# Mutating a minibinder against acyl-[acyl-carrier-protein]--UDP-N-acetylglucosamine O-acyltransferase

The target, from the spotted fever group and possibly one domain of the protein: MKVYDSVKCNVVFGSAISNIQLGNLEEAEKNIQMMEDMFNQNLVDQTDIATIYYAKAKLFNIQGKNYEALRRIDDTINACIENGMKPQDLFLTGSYFIKLDVLNNLKKHQEALSLLE

The 93-residue starting binder: RSLLKLLMEQVEELEKEIKALASETNDDEDKEELEELDDQMKDARKQFDDLEDDDDDDDDDDEDGLFELLREMRSIFDAFEAFSFRVRWREEQ

Modelled complex:
Amino acid sequence: MKVYDSVKCNVVFGSAISNIQLGNLEEAEKNIQMMEDMFNQNLVDQTDIATIYYAKAKLFNIQGKNYEALRRIDDTINACIENGMKPQDLFLTGSYFIKLDVLNNLKKHQEALSLLE
Amino acid sequence: RSLLKLLMEQVEELEKEIKALASETNDDEDKEELEELDDQMKDARKQFDDLEDDDDDDDDDDEDGLFELLREMRSIFDAFEAFSFRVRWREEQ
């Protein structure tokens, strides 16, 4: 369950990201479900929960489900910060881009400006 | 430190990493995509520099320019993110 399972999890995450980028949202949802199943079976590290939150938030964002996206991206950011990540880490960078877009879609411009400070 | 500045720096750093990976491949489609993204990066950098230049008119509708820049930076980031996973998949075969 060791190195093999960790590599498989990264491939499934990459598939989710690529499917979202291509607009294959049904396939992305299946990829995310597989990641959740691996997490629930303890086949991946507990710190990988942030990758699941990130993929969910990105999917909700593209679907225009802004409040759902905001909740998941806040979960992502909190998990990243609790693991000691900084804005220069790619997950946190991508998460801030998603949050800024979601806040703009919700017309919460002052919150977005405050985040940029 | 402004988060905007940090985000711009991170997108530029990601571009450098992706260019280094792509220089090891001879895929013409990858090269063409990277050239287009490089042009987008130059435009985004110019927009960023223009926002820091103070045009001191008053008030500003700089919010519209700022969110347009954020959208452009996000688009570039998303393209590089997907590109990096596509390269990794080719190596995992």

The site is mostly helical. Binder helix 1 lies against target Pro87, Thr93 and Leu116, while helix 3 runs from target Leu113 past Phe97 and Lys58 to Gly14. All structures and binding changes here are computational predictions, not experimental observations.

Each variant is built on the best design so far, called the baseline. Mutated residues always belong to the binder, and the residues they touch to the target.

## The Lys58 patch and helix 1

The first variant changes Leu7 to Asn, Leu14 to Phe, Glu63 to Tyr and Glu81 to Arg. Leu7 touches target Thr93 and Phe97, Leu14 touches Leu90, and Glu63 touches Leu113. Glu81 rests on Ile17, hydrogen-bonds to Tyr54 and forms a salt bridge with Lys58.

The variant is predicted to bind far worse. The binder shifts, Phe14 has no stable partner, and Arg81 only grazes target Leu90. Placing a positive charge near Lys58 is a plausible cause, though the other mutations may contribute.

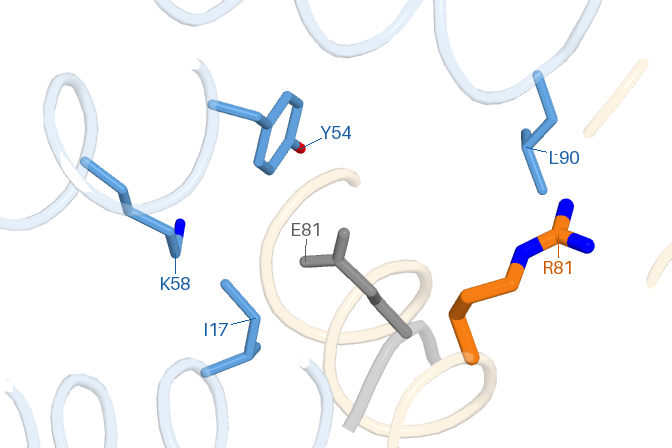
Glu81 to Arg, with the old side chain in gray, the new in orange, and target Ile17, Tyr54, Lys58 and Leu90 in blue. Throughout, dashed lines are the polar contacts of just the one model drawn; the text follows the consensus of the predictions, so the two can differ.

Next come Asp78 to Asn and Ala79 to Ser. Asp78 pairs with target Lys58, and Ala79 brushes Gln21. The change is predicted to be neutral and is not kept. Asn78 and Ser79 hydrogen-bond to those same partners, perhaps offsetting the lost salt bridge.

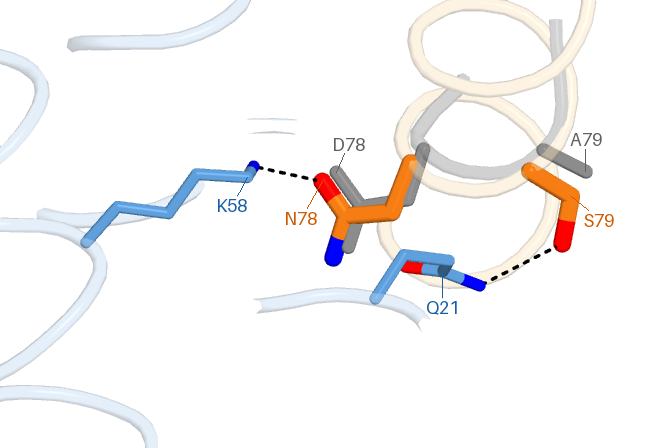
Asp78 to Asn and Ala79 to Ser, with target Gln21 and Lys58.

## Around target Phe97

Leu6 to Ile alters a contact with target Pro87. Its companion, Arg74 to Gly, removes a side chain that lies on Phe97 and Ile98, hydrogen-bonds to Asn61 and sits near the like charge of Lys58. Predicted binding is about the same, so the baseline stands. Ile6 adds target Gln88, while Gly74 hardly reaches Phe97. Relief from repulsion may balance the lost packing.

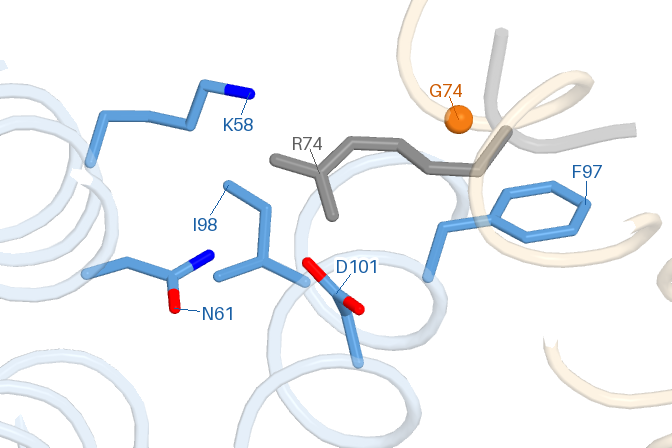
Arg74 to Gly, with target Lys58, Asn61, Phe97 and Ile98.

Another variant combines Gln10 to Met, Phe67 to Arg, Arg74 to Met and Phe85 to Thr. Besides Arg74's contacts, this involves Gln10's with target Gln88, Leu90 and Thr93, Phe67's with Asn104, His109 and Ala112, and Phe85's with Phe13, Gly14 and Ile17. The set is predicted to be strongly deleterious, and no reliable binding arrangement emerges. Removing aromatic rings from both ends of helix 3 may be responsible.

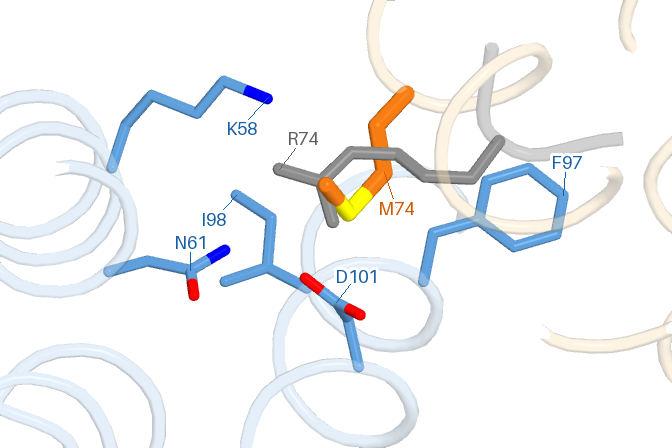
Arg74 to Met, with target Lys58, Asn61, Phe97 and Ile98.

Leu7 to Tyr and Asp78 to Gln change the packing on target Thr93 and Phe97 and the salt bridge to Lys58. Predicted binding is far worse, and the binder's placement becomes uncertain. Since position 78 has already tolerated losing its charge, crowding by tyrosine is the likelier cause.

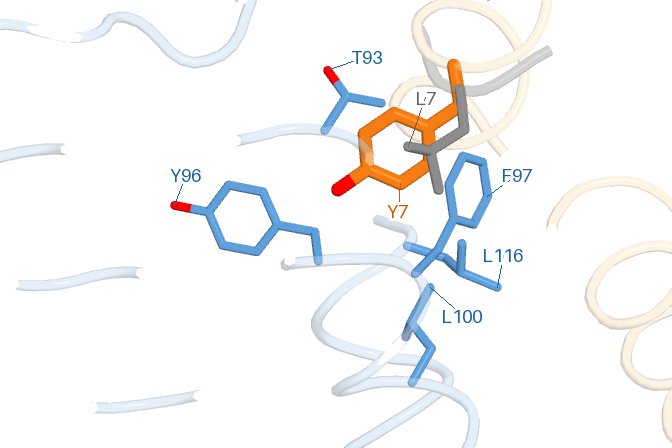
Leu7 to Tyr, with target Thr93, Tyr96 and Phe97.

Glu63 to Asp shortens the residue on target Leu113, while Arg74 to Ser shortens the one on Asn61, Phe97 and Ile98. This pair is predicted to bind far worse. Ser74 retains Phe97, but Asp63 scarcely reaches Leu113, and binder Leu66 and Leu70 leave target Leu116. Glycine's earlier tolerance at 74 casts suspicion on Asp63.

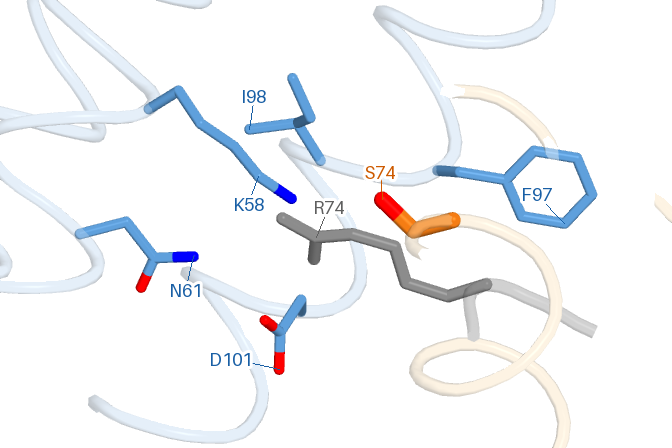
Arg74 to Ser, with target Asn61, Phe97 and Ile98.

Leu3 to Tyr, Leu6 to Phe, Arg74 to Met and Glu81 to Tyr arrive together. Leu3 nestles among target Pro87, Tyr96, Leu115 and Leu116, Leu6 touches Pro87, Arg74 covers Phe97 and Ile98, and Glu81 pairs with Lys58.

The combination is predicted to be strongly deleterious. Met74 gains target Asp101 and Tyr81 gains Phe91, but Glu81's salt bridge is gone, Tyr3 keeps only Leu116, and Phe6 has no lasting contact. The rings may be too bulky for the leucine sites.

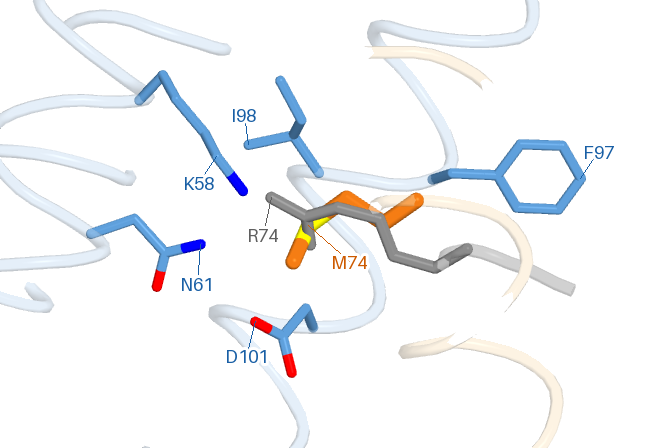
Arg74 to Met, with target Phe97, Ile98 and Asp101.

## Along helix 3, from target Leu113 to Tyr54

Glu63 to Asn and Met73 to Arg replace residues resting on target Leu113 and Phe97, respectively. The variant is predicted to bind worse. Both contacts persist, although binder Phe85 loses target Ile17. The contacts offer no clear explanation, but partly burying a charge beside Phe97 could be costly.

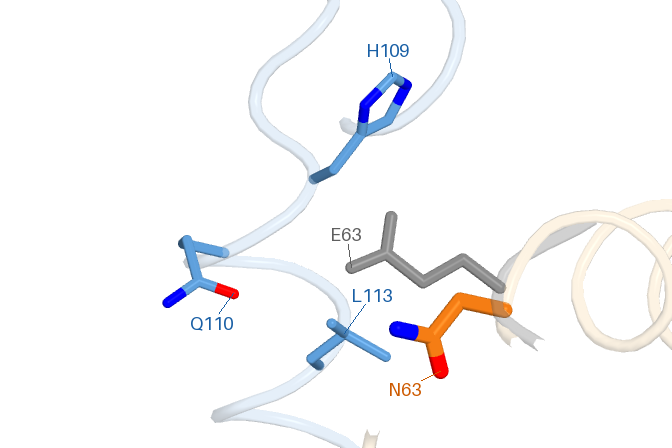
Glu63 to Asn, with target His109, Gln110 and Leu113.

The next set is Leu3 to Met, Leu70 to Phe, Met73 to Lys and Glu81 to Lys. Both leucines touch target Leu116, Leu70 also meets Leu100, Met73 lies on Phe97, and Glu81 pairs with Lys58. Binding is predicted to be far worse, with no dependable model of the complex. Positive charges at 73 and 81 are again suspects, though neither is tested alone.

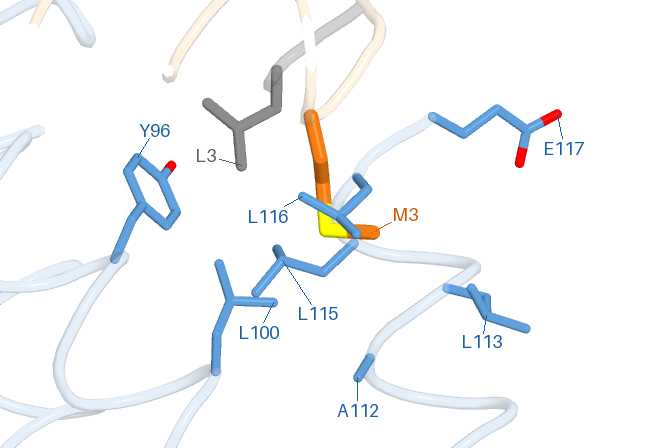
Leu3 to Met, overlaid on the baseline's pose, with target Tyr96, Leu115 and Leu116.

Met73 to Leu and Asp78 to Asn, at the contacts with target Phe97 and Lys58, come with Arg88 to Tyr and Glu92 to Asn, at positions lacking stable partners. This variant is predicted to bind better, and all four mutations enter the baseline.

Leu73 stays on Phe97, Asn78 hydrogen-bonds to Lys58, and Tyr88 and Asn92 remain unengaged. Binder Arg74 moves away from target Lys58 toward Asp101, but it also does so in the neutral Asn78 variant. Leucine's hydrophobic fit may therefore make the difference, though indirect effects from 88 and 92 are possible.

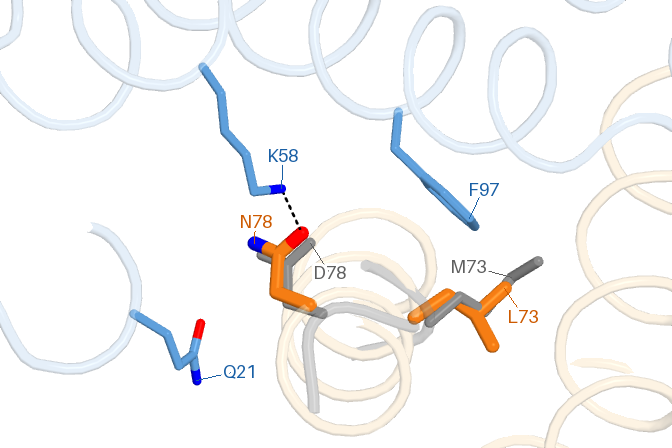
Asp78 to Asn and Met73 to Leu, with target Gln21, Lys58 and Phe97.

On this baseline, Leu14 to Thr changes a contact with target Leu90, and Leu70 to Pro changes those with Leu100 and Leu116. The pair is predicted to be strongly deleterious, and the binder cannot be placed reliably. Proline lacks the backbone hydrogen-bond donor a helix needs, so it probably distorts helix 3.

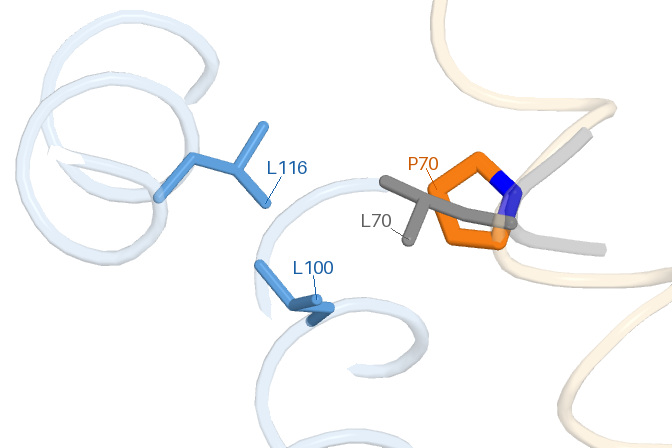
Leu70 to Pro, with target Leu100 and Leu116.

Glu63 to Asp, beside target Leu113, now accompanies Glu81 to Gln, beside Ile17, Tyr54 and Lys58. Much worse binding is predicted. Asp63 keeps Leu113, but Gln81 loses both the salt bridge and the hydrogen bond. Glutamine is nearly glutamate's size, which suggests that charge matters, although Asp63 also appears in an earlier deleterious pair.

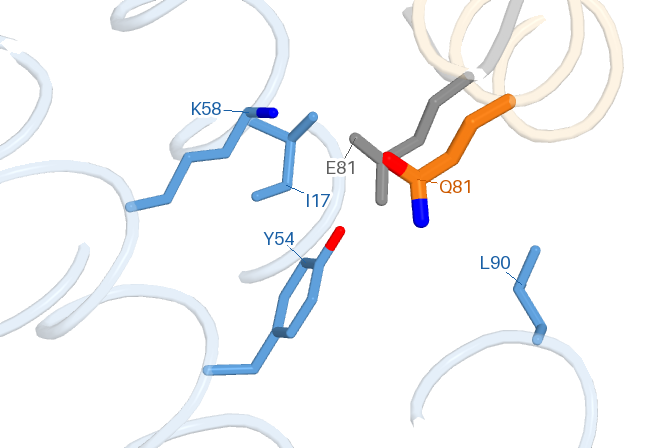
Glu81 to Gln, with target Ile17, Tyr54 and Lys58.

## The aromatic contacts and the middle of helix 3

Gln10 to Thr, Gln47 to Glu, Arg74 to Met and Phe85 to Tyr follow. Gln10 touches target Gln88 and Thr93, and Gln47, on helix 2, has no regular partner. Arg74 now contacts Asn61 and Phe97 and pairs with Asp101, while Phe85 covers Phe13, Gly14 and Ile17.

The set is predicted to be neutral and is not adopted. Thr10 and Tyr85 preserve the old packing. Met74 lies along target Phe97, Ile98 and Asp101, perhaps compensating for arginine's polar bonds.

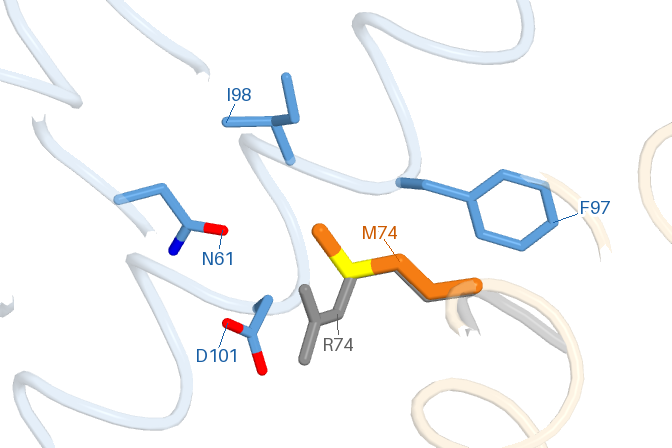
Arg74 to Met, with target Asn61, Phe97, Ile98 and Asp101.

Phe85 to Tyr, over target Phe13, Gly14 and Ile17, is next paired with Phe67 to Lys, which replaces a ring against Asn104, His109, Ala112 and Leu113. This variant is predicted to bind worse. Lys67 only skims Asn104 and His109, and Tyr85 loses Ile17. Because the preceding variant tolerates Tyr85, losing the ring at 67 seems the likelier cause.

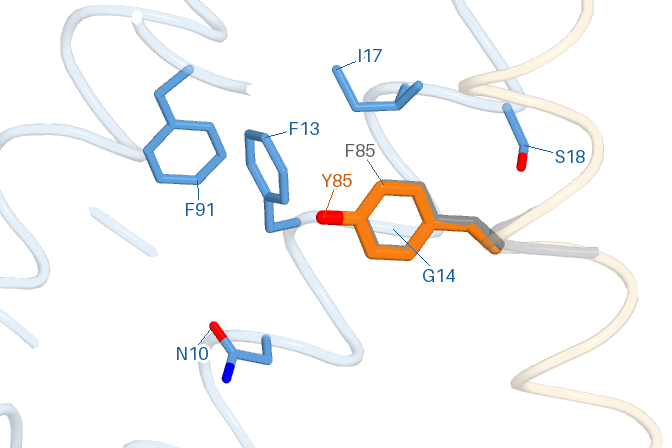
Phe85 to Tyr, with target Phe13, Gly14 and Ile17.

Leu6 to Ile and Arg74 to Gly return, with Leu6 now touching target Pro87 and Gln88, and Arg74 engaging Asn61, Phe97 and Asp101. Here the pair is predicted to be beneficial, and it joins the baseline.

Ile6 keeps its partners, and Gly74 makes little contact. Binder Ser2 gains target Glu117, while binder Leu4 packs against target Leu116 and forms a backbone hydrogen bond with it. Removing arginine may let the binder's N terminus settle closer. However, the same gains appear when this pair is neutral, so they do not fully explain the benefit. Mutations can be worth retesting once their background changes.

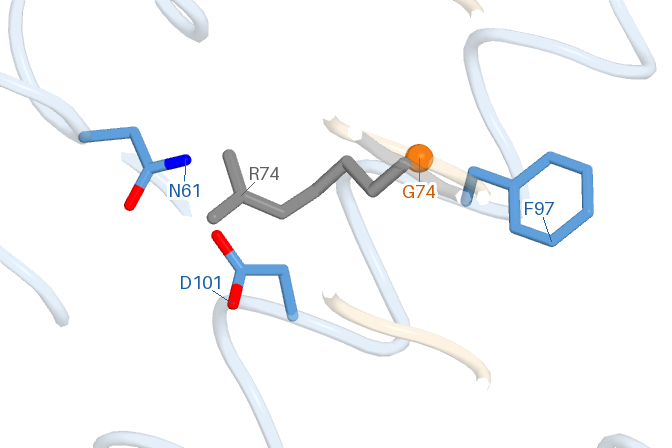
Arg74 to Gly, with target Asn61, Phe97 and Asp101.

## Helix 1 and the polar contacts

Leu3 to Phe, Val11 to Tyr, Glu63 to Asn and Tyr88 to Val are tried together. Leu3 sits among target Pro87, Tyr96, Leu115 and Leu116, and Val11 touches Phe97. Glu63 meets Leu113 and now hydrogen-bonds to His109, while Tyr88 has no stable partner.

Predicted binding is far worse. Tyr11 keeps Phe97, but Phe3 loses Pro87 and Leu115, Asn63 loses His109, and the new contacts of binder Ser2 and Leu4 vanish. Larger rings may push helix 1 out of position.

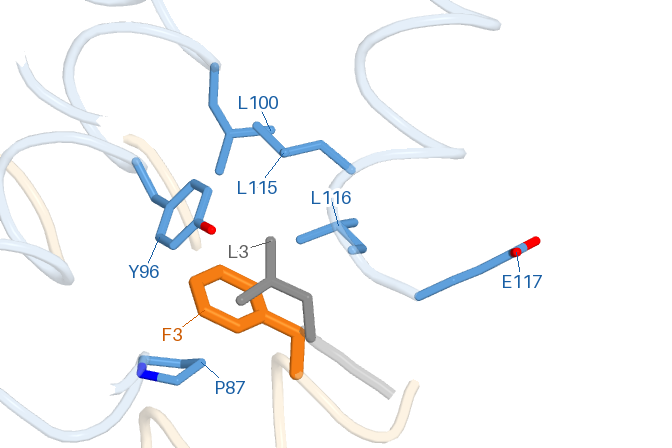
Leu3 to Phe, with target Pro87, Tyr96, Leu115 and Leu116.

Asn78 to Glu replaces a hydrogen-bond partner of target Lys58, and Arg86 to Ala removes a glancing contact with Ser18. Together they are predicted to be strongly deleterious. Glu78 forms a salt bridge with Lys58 and reaches Ile17, but binder Glu81 loses Ile17 and its hydrogen bond to target Tyr54. The glutamates may compete for one site, so a new salt bridge need not help.

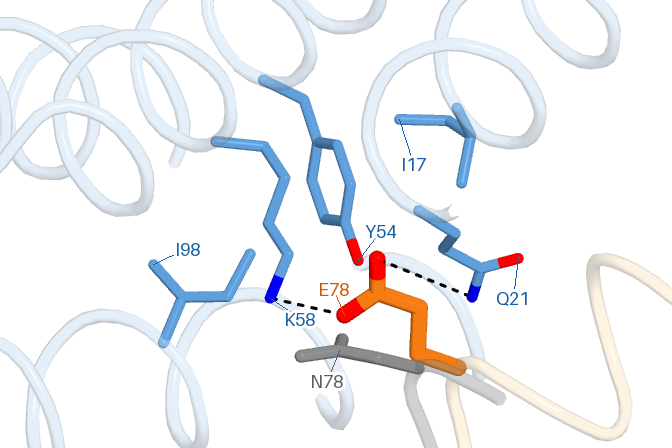
Asn78 to Glu, with target Ile17, Gln21, Tyr54 and Lys58.

Gln10 to Ser shortens a residue that touches target Thr93 and hydrogen-bonds to the Gln88 backbone, while Val87 to Ile alters one without lasting contacts. Predicted binding is essentially unchanged, and the baseline stays. Ser10 hydrogen-bonds to Thr93, plausibly trading one polar contact for another.

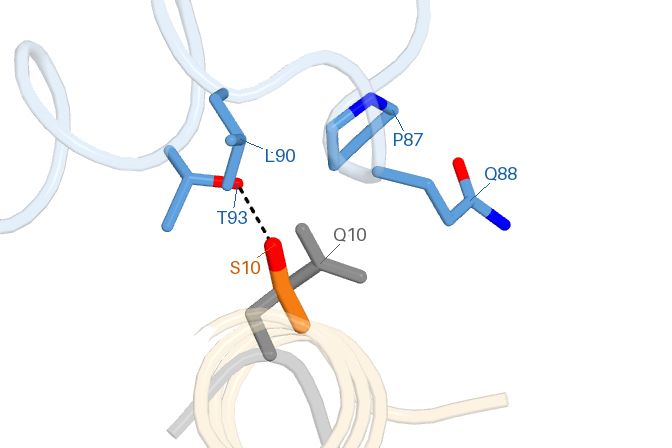
Gln10 to Ser, with target Pro87, Gln88, Leu90 and Thr93.

## The whole interface

The best design carries Leu6 to Ile, Met73 to Leu, Arg74 to Gly, Asp78 to Asn, Arg88 to Tyr and Glu92 to Asn. It is predicted to bind better than the start, with a confidently modelled interface.

Its sequence: RSLLKILMEQVEELEKEIKALASETNDDEDKEELEELDDQMKDARKQFDDLEDDDDDDDDDDEDGLFELLRELGSIFNAFEAFSFRVYWRENQ

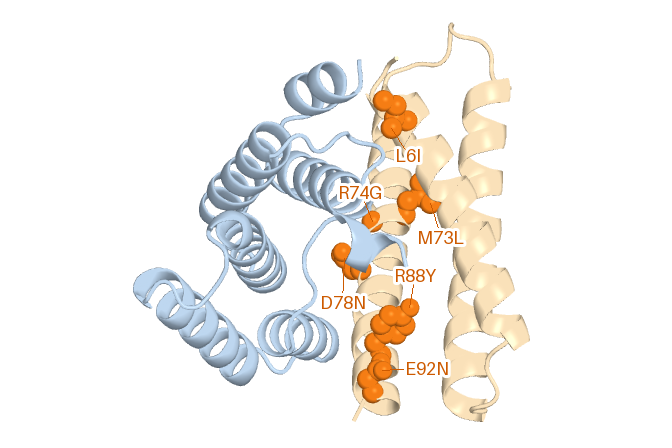
The whole complex, with the target in pale blue, the binder in pale orange and the side chains that differ from the start as orange spheres.

Because the mutations come in groups, preferences at single positions remain inferences. The predictions favor aliphatic side chains at binder positions 3, 6, 7, 70 and 73, facing the target surface around Pro87, Phe97 and Leu116, and aromatic rings at 67 and 85. They favor glutamate at 63, and at 81 against target Tyr54 and Lys58, with asparagine nearby at 78. Binder position 10 accepts smaller polar residues, and 74 can do without a side chain.

They argue against bulky rings on helix 1's contact face, positive charges at 67, 73 or 81, shorter side chains at 63, longer ones at 78, and proline within helix 3.